Mutating a minibinder against an Asgard FMN reductase-like protein

The starting design was a 68-residue minibinder with three helices and one strand, modelled against an NADPH-dependent FMN reductase-like domain-containing protein from the Asgard group.

Target sequence: MNDILEKKGMESRILHLHELNIKHCRGCFWCYEGFPLRCVQDDDDMNEIYPKIIEADTIIFASPIYWFNYSGQLKLFIDRLVALHVKGGHKLDGKRFAVLFVYGDTNVKESGVQHAINSIKHLIRYMKGETLGIVHGTANDIGDAEKNTRLVAEVRELANKICNAS

Starting design: GEEETEAERARRRGIRANITIHNVADAEGFDEQAVAEADVEDDEEFLVRLLLSLLRALERRVRRWRNS

Folding the sequences together gives this model.
């Protein structure tokens, strides 16, 4: 189920991937035939989602780190973005992006988060987008925000960029 | 037809539209009501609360995954 949160100058829609039916990309390139901005797979939730993604000014990816990368559910979603190609570009070109990752390892190198970061930065660069920020942390360090002043500062800086990016 | 979309109406009102693509297997990990009910005065503080709530939901999910 996706949810919409609205406050004065901000509308935030949340797509809960685990509640959605999102099939894997078939690699068929049907979506390149006339660039209809939709996938031939019309028996899942993605074709209803594409217009909502296109409408957004900022896209926020939020995922755990599972087995040294972002989740398989997020990867399935990302693969389906091929349907948003147009002649000479992509409908997400020039958008702004933010990224949140959480992992279990206290040693950041052992988490493999760097692989997820490199992958998603490449995706954003391909779409000629702007990475406003990537906030990540070890699971035990997030729950007590009063004691994690660095995390709170990073979050506030990211929020400021989302509000003020143009 | 030529119907104005919700996003076009929002932009006419000066509202920024964000979409969060959230990968939490446990929907109970994200408390949308707490974010919506927060007594915040501006968009930045609203987003701080939203982003922290998302991080806490992810933290809860990672803890459960590791403990399974």
């Amino acid at each position: 189920m996706n949810d919409i949160l609205e406050k004065k100058g901000m509308e935030s829609r949340i797509l809960h991937l685990h509640e959605l039916n999102i099939k894997h990309c078939r690699g068929c390139f049907w979506c390149y035939e006339g660039f209809p901005l939709r996938c031939v797979q019309d028996d899942d939730d993605m074709n209803e989602i594409y217009p909502k993604i296109i409408e957004a000014d900022t896209i926020i990816f939020a995922s755990p780190i599972y087995w040294f990368n972002y989740s398989g559910q997020l990867k399935l979603f990302i693969d389906r973005l091929v349907a948003l190609h147009v002649k000479g570009g992509h409908k997400l070109d020039g958008k702004r992006f933010a990224v949140l990752f959480v992992y279990g390892d206290t040693n950041v190198k052992e988490s493999g988060v760097q692989h997820a970061i490199n992958s998603i930065k490449h995706l954003i660069r391909y779409m000629k987008g702007e990475t406003l920020g990537i906030v990540h942390g070890t699971a035990n360090d997030i729950g007590d925000a009063e004691k994690n002043t660095r995390l709170v500062a990073e979050v506030r800086e990211l929020a400021n960029k989302i509000c003020n990016a143009s | 037809g030529e119907e104005e979309t919700e996003a076009e109406r929002a932009r006419r009102r000066g509202i920024r539209a964000n979409i969060t693509i959230h990968n939490v297997a446990d929907a109970e990990g994200f408390d949308e009501q707490a974010v919506a009910e927060a007594d915040v005065e501006d968009d930045e503080e609203f987003l701080v609360r939203l982003l922290l709530s998302l991080l806490r939901a992810l933290e809860r999910r990672v803890r459960r995954w590791r403990n399974s």

The binder's strand lay between two target strands, making backbone hydrogen bonds with target R13 to L17 on one side and T58 to A62 on the other. Its third helix laid a row of leucines against a largely hydrophobic target surface that included L100, V155 and A159.

All structures here were predicted, and the binding outcomes were computed from them rather than measured. Each set of binder mutations was made on the best design so far, called the working design.

With I19→S and E32→Y, affinity for the target was predicted to increase. Binder I19 had filled a pocket lined by target L15, I53 and A56. The strand now slid into a new register, meaning a different pairing of residues across strands: S19 bonded to the backbone of target G9 and E11, and binder H22 took over the pocket. Binder Y32 removed a negative charge beside target D3, hydrogen-bonded to it, and rested against target L5 and I14. Either mutation could have explained the gain, and both were carried forward.

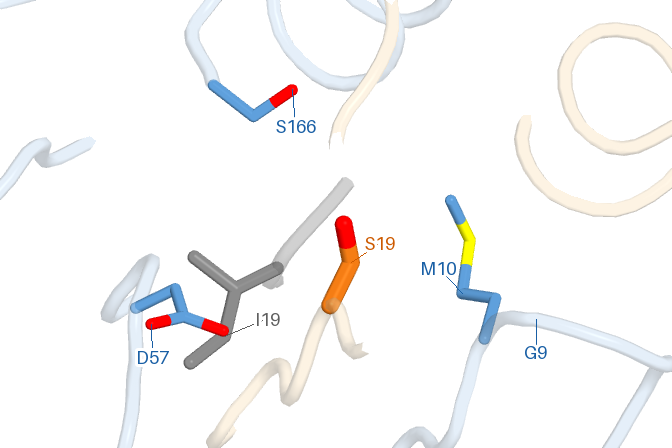
I19→S near target G9, M10 and D57, with the old binder overlaid on the new pose, the old side chain gray, the new one orange and target residues blue. Each close-up shows one of several predicted models, with close polar atoms joined by dashes; only those that persist from model to model count as bonds in the text.

The combination of E6→Q, D43→T and L58→Y was evaluated for binding, and the prediction was unfavorable. Binder position 6 had no lasting contact either way, while position 43 moved from target M10 to A159, I162 and C163. Binder L58 had nestled against target A62, L100 and V102, whereas tyrosine reached toward target Y66 and G104 in a different pose. The larger, more polar ring may not have fitted the leucine's space. None of these mutations was kept.

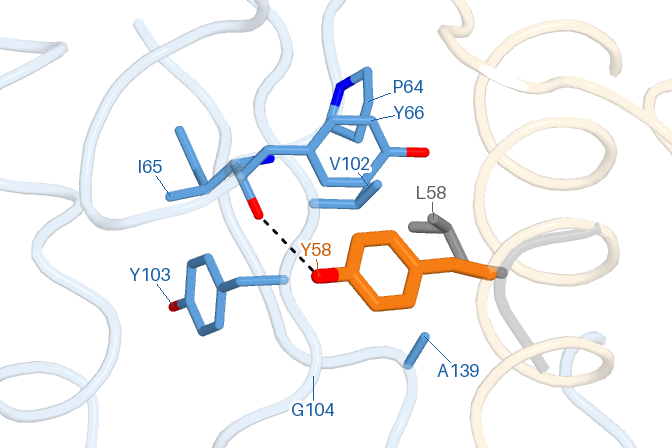
L58→Y among target P64, Y66, V102 and G104.

For the V24→K, A36→L and L54→R design, the forecast was much weaker binding, and it was dropped. Binder V24 had sat among target L17, F61 and F77 while pairing with the target backbone; lysine held none of these contacts, and the pose shifted. Binder R54 left target L100 for I14, and binder L36 found no stable partner. Burying a charge is costly, so placing charges at two hydrophobic sites was the likeliest cause.

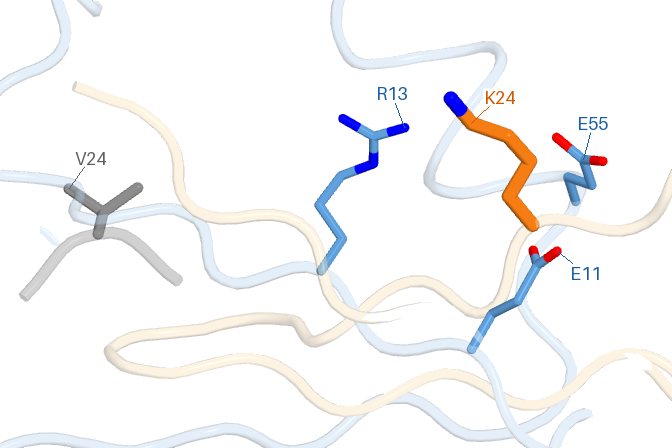
V24→K with target E11, R13 and E55.

Against the working design, H22→F with W65→Y likely won on predicted binding. Binder F22 gave up histidine's hydrogen bond to the target K52 backbone but kept the strand pairing and reached target I49, alongside L15 and I53. A nonpolar ring plausibly suited this pocket. Binder Y65 stayed against target Y66 and W67 and added a hydrogen bond to the latter. The two effects could not be separated, and both mutations entered the working design.

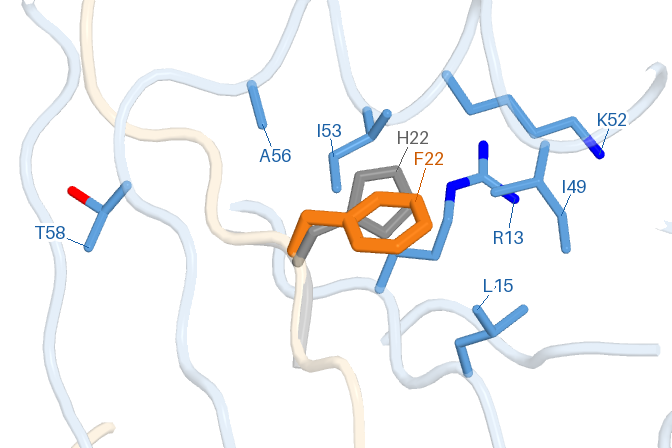
H22→F beside target L15, I49, K52 and I53.

With N23→V, R61→A and Y65→W, the binder was expected to bind more tightly. Binder V23 lost asparagine's hydrogen bond to target S12 but retained the backbone pairing and the contacts with target I14 and I60. Valine favors strands and may have matched those hydrophobic neighbors better. Binder A61 let go of target P64, and the restored W65 lay against target Y66 and W67 without tyrosine's hydrogen bond. This became the working design, even though every mutated position had given up hydrogen bonding.

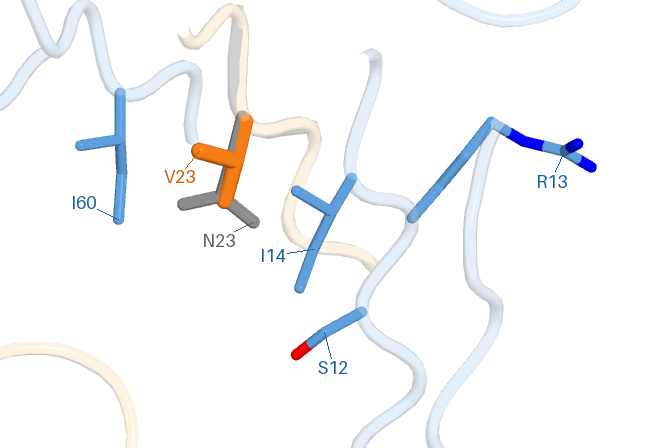
N23→V near target S12, R13, I14 and I60.

The N18→V and S19→I design was compared with the working design, and its modelled binding was judged worse. Binder I19 returned to the pocket around target L15 and I53, and position 18, previously at the fringe, paired with target E11 and R13. Binder T20 lost its bonds to target D57 and T58. The new hydrophobic side chains apparently drew the strand back to its original register, and they were discarded.

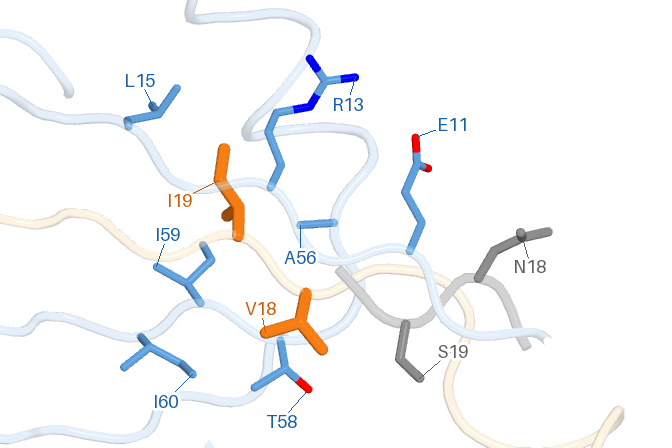
S19→I and N18→V with target E11, R13, L15 and I60.

With S19→I, F22→H and V23→N, predicted affinity fell sharply. These mutations restored the starting strand sequence, and the old register came with it. Binder I19 displaced position 22 from the pocket, H22 paired with target L15 and L17, and binder N23 moved away from target I14 and I60 to hydrogen-bond with S71. Binder Y32 was still present, so it could not sustain the gains alone. The working design stood.

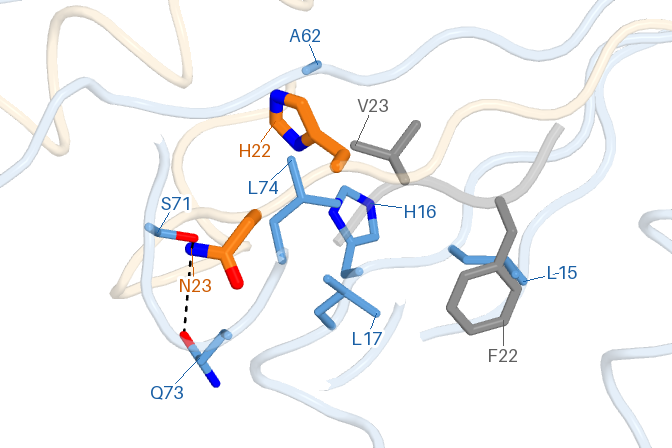
F22→H and V23→N near target L15, L17, A62 and S71.

When S19→I, V23→G and Y32→E were evaluated, the computed effect on binding was unfavorable. In a shifted pose, binder I19 and G23 only grazed the target, and both positions lost their backbone pairing. Glycine's flexibility probably made the strand harder to hold in place. Binder E32 also lost target L5 and put a negative charge back beside target D3. The design was set aside.

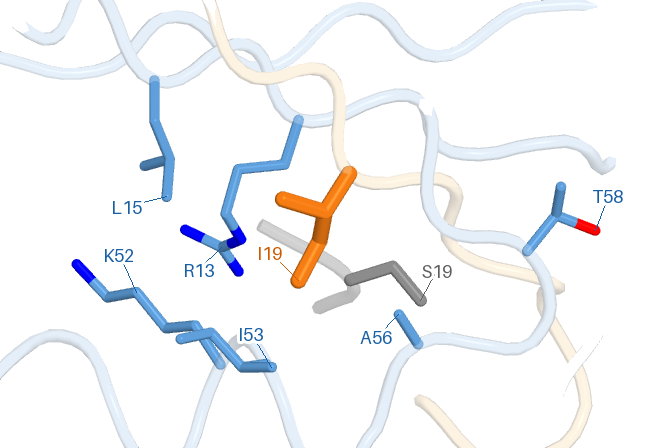
S19→I with target R13, L15, I53 and T58.

For L50→I, L52→F and R66→E, the forecast was about the same binding. Binder I50 settled against target L5, and binder F52 extended beyond target V155 to A145, E146 and V152. Binder E66, however, replaced a salt bridge to target D105 with a pair of like charges. Gains and losses may have cancelled, or these positions may have mattered little. The mutations were not adopted.

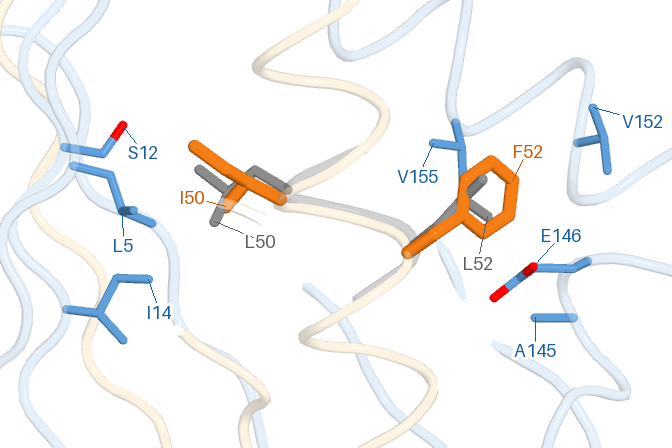
L52→F and L50→I with target L5, A145, V152 and V155.

Against the working design, N18→R, L50→E and W65→Y likely tied on predicted binding. Binder R18 formed a salt bridge with target E6, while binder E50 and Y65 hydrogen-bonded to target S12 and W67, respectively. Meanwhile, binder A36 and A38 lost their backbone bonds to target K7. Polar groups trade away bonds to water when they pair, which may have limited the benefit. Nothing was carried forward.

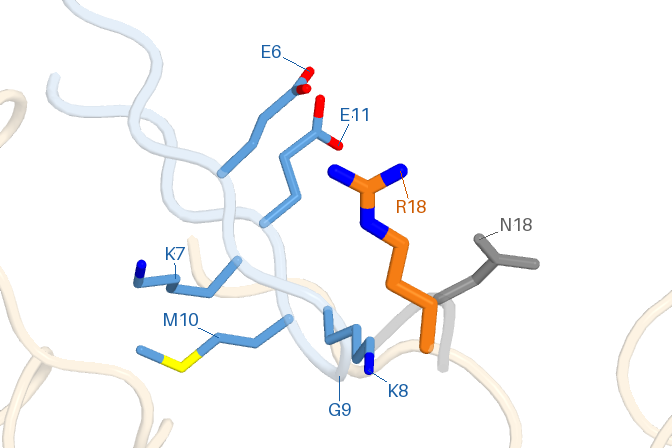
N18→R beside target E6, G9 and M10.

With V24→Y, V35→E and D43→Y, the binder was expected to bind less tightly. Binder position 24 left the site formed by target L17, F61 and F77 and paired with the opposite target strand, suggesting that tyrosine was too bulky for the valine's place. Binder E35 lost the hydrophobic contact with target L5. Binder Y43 gained hydrogen bonds to target E11 and S12, apparently without making up the difference, and the design was dropped.

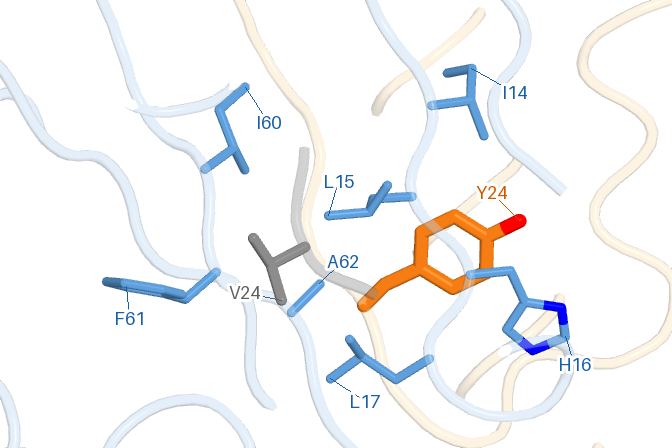
V24→Y among target I14, H16, L17 and F61.

The L47→Y, L52→M and E59→D design was judged equivalent to the working design in modelled binding. Binder Y47 kept target A159, I162 and C163 but lost M10. The conservative replacements at binder positions 52 and 59 kept their partners, target V155 for the former and A139 and I142 for the latter. That continuity probably explained the tie, although some pairing loosened at the start of the binder's strand. The working design was retained.

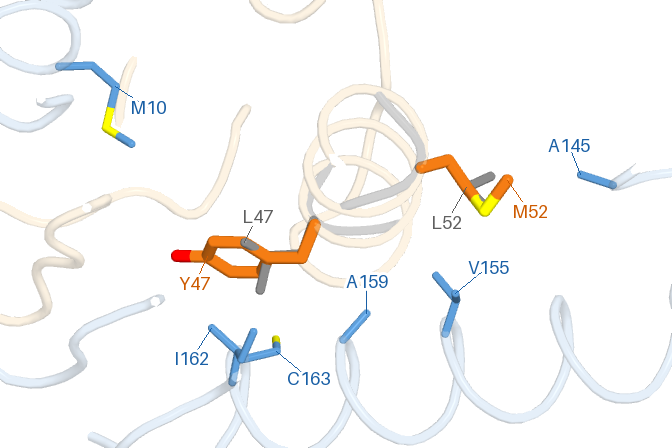
L47→Y and L52→M near target V155, A159, I162 and C163.

With Y32→P, F46→D and L55→H, affinity was predicted to decrease. Binder Y32 and F46 had both covered target L5. Proline, which tends to disrupt helices, only brushed target I14, and aspartate exchanged the aromatic contacts for a salt bridge with target K7. Binder H55 moved from target L100 and I142 to V102 and L151. Poorer hydrophobic packing was a plausible common cause, and the mutations were discarded.

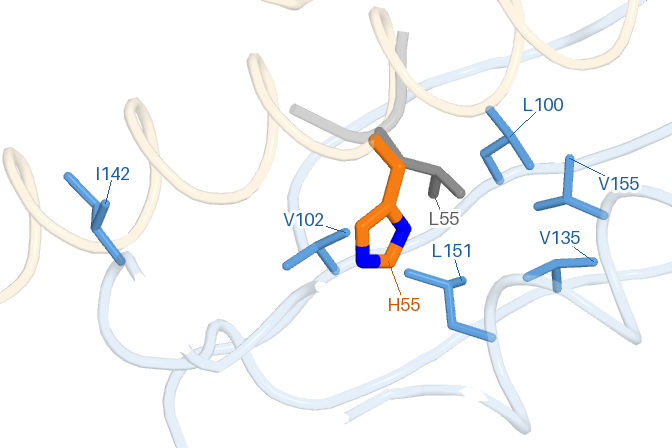
L55→H with target L100, V102, I142 and L151.

D26→I and V35→W were evaluated together, and the binding prediction was unfavorable. Binder I26 added contacts with target S63 and P64 but could not make aspartate's hydrogen bond to target S71. Binder W35 stayed on target L5, while binder F46 lost that contact and Y32 lost its bond to target I4. The missing polar bond or crowding by tryptophan could have been responsible. Neither mutation was kept.

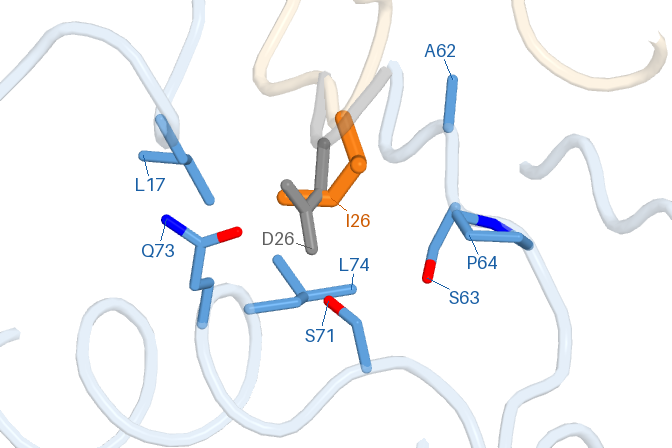
D26→I near target L17, P64, S71 and Q73.

For F22→V and V23→L, the forecast was roughly unchanged binding. This part of the strand slipped by one residue: binder V22 inherited the contacts with target I14 and I60, and binder L23 took the site at target L17, F61 and F77. A change of register thus seemed tolerable when suitable hydrophobic side chains still filled those sites. The working design stayed as it was.

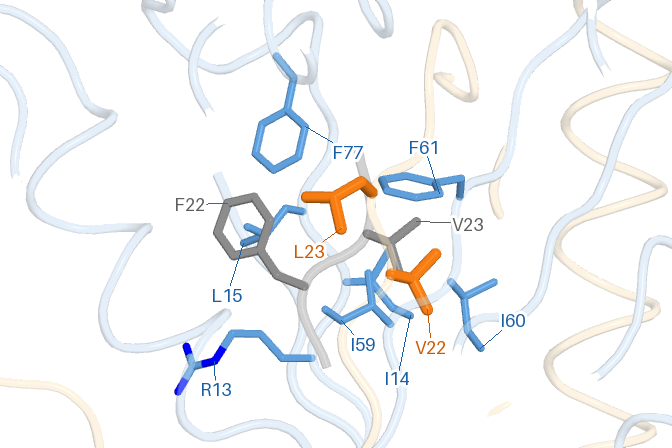
F22→V and V23→L with target I14, I60, F61 and F77.

Against the working design, A25→I, V40→L and L52→V produced a predicted tie on binding. Binder I25 kept its backbone pairing and added contacts with target H16 and A62. Binder position 40 was peripheral before and after, and the shorter V52 drew back from target V155. These modest changes apparently left the main interface undisturbed, and they were not adopted.

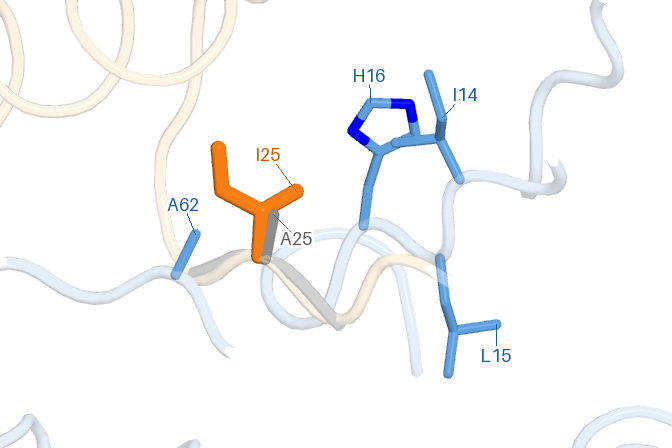
A25→I beside target I14, L15, H16 and A62.

With N18→R and R56→E, the binder was expected to bind about as tightly. Both positions only skimmed the target before and after, and this time binder R18 made no salt bridge with target E6. Such loose contact probably explained why even a charge reversal was tolerated. These mutations were also left out.

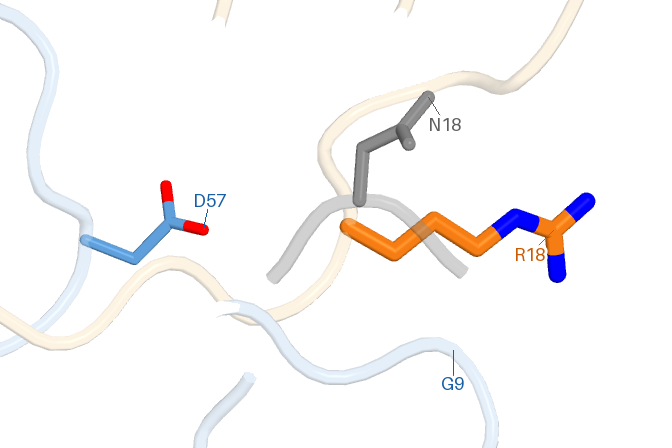
N18→R near target G9 and D57.

The best design overall carried I19→S, H22→F, N23→V, E32→Y and R61→A, with binder position 65 back at its original tryptophan. It was predicted to bind far better than the starting design, and its interface was modelled with confidence.

Final design: GEEETEAERARRRGIRANSTIFVVADAEGFDYQAVAEADVEDDEEFLVRLLLSLLRALERAVRRWRNS

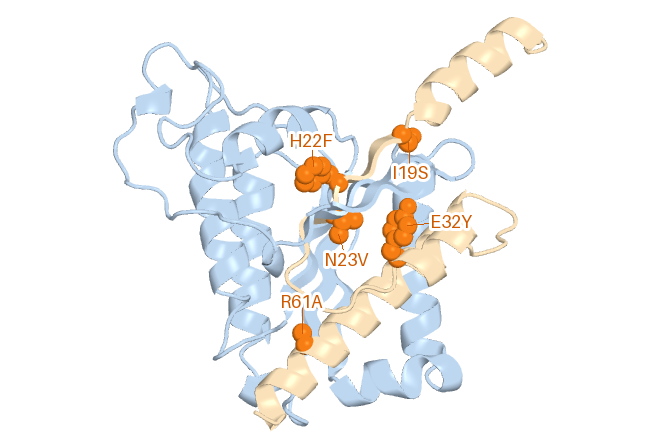
The whole final complex, with the target pale blue, the binder pale orange and side chains that differ from the start as orange spheres.

For this target, the predictions favored a binder strand paired along both edges and anchored by hydrophobic side chains: F22 against target L15 and I53, V23 against target I14 and I60, and a compact V24 against target L17, F61 and F77. They favored a small polar serine at binder position 19 and an aspartate at 26 within reach of target S71. Beyond the strand, the preferred binder placed aromatic Y32 and F46 over target L5, and L47, L51, L54, L55 and L58 along the hydrophobic surface around target L100 and A159. Binder positions 40, 50, 52 and 56 appeared more forgiving.

Because mutations came in groups, the warnings remained inferences. The predictions disfavored designs with isoleucine at binder position 19, glycine or asparagine at 23, lysine or tyrosine at 24, or an acid beside target D3. They also disfavored designs that put charges at binder positions 46 and 54, or polar rings in place of the leucines at 55 and 58.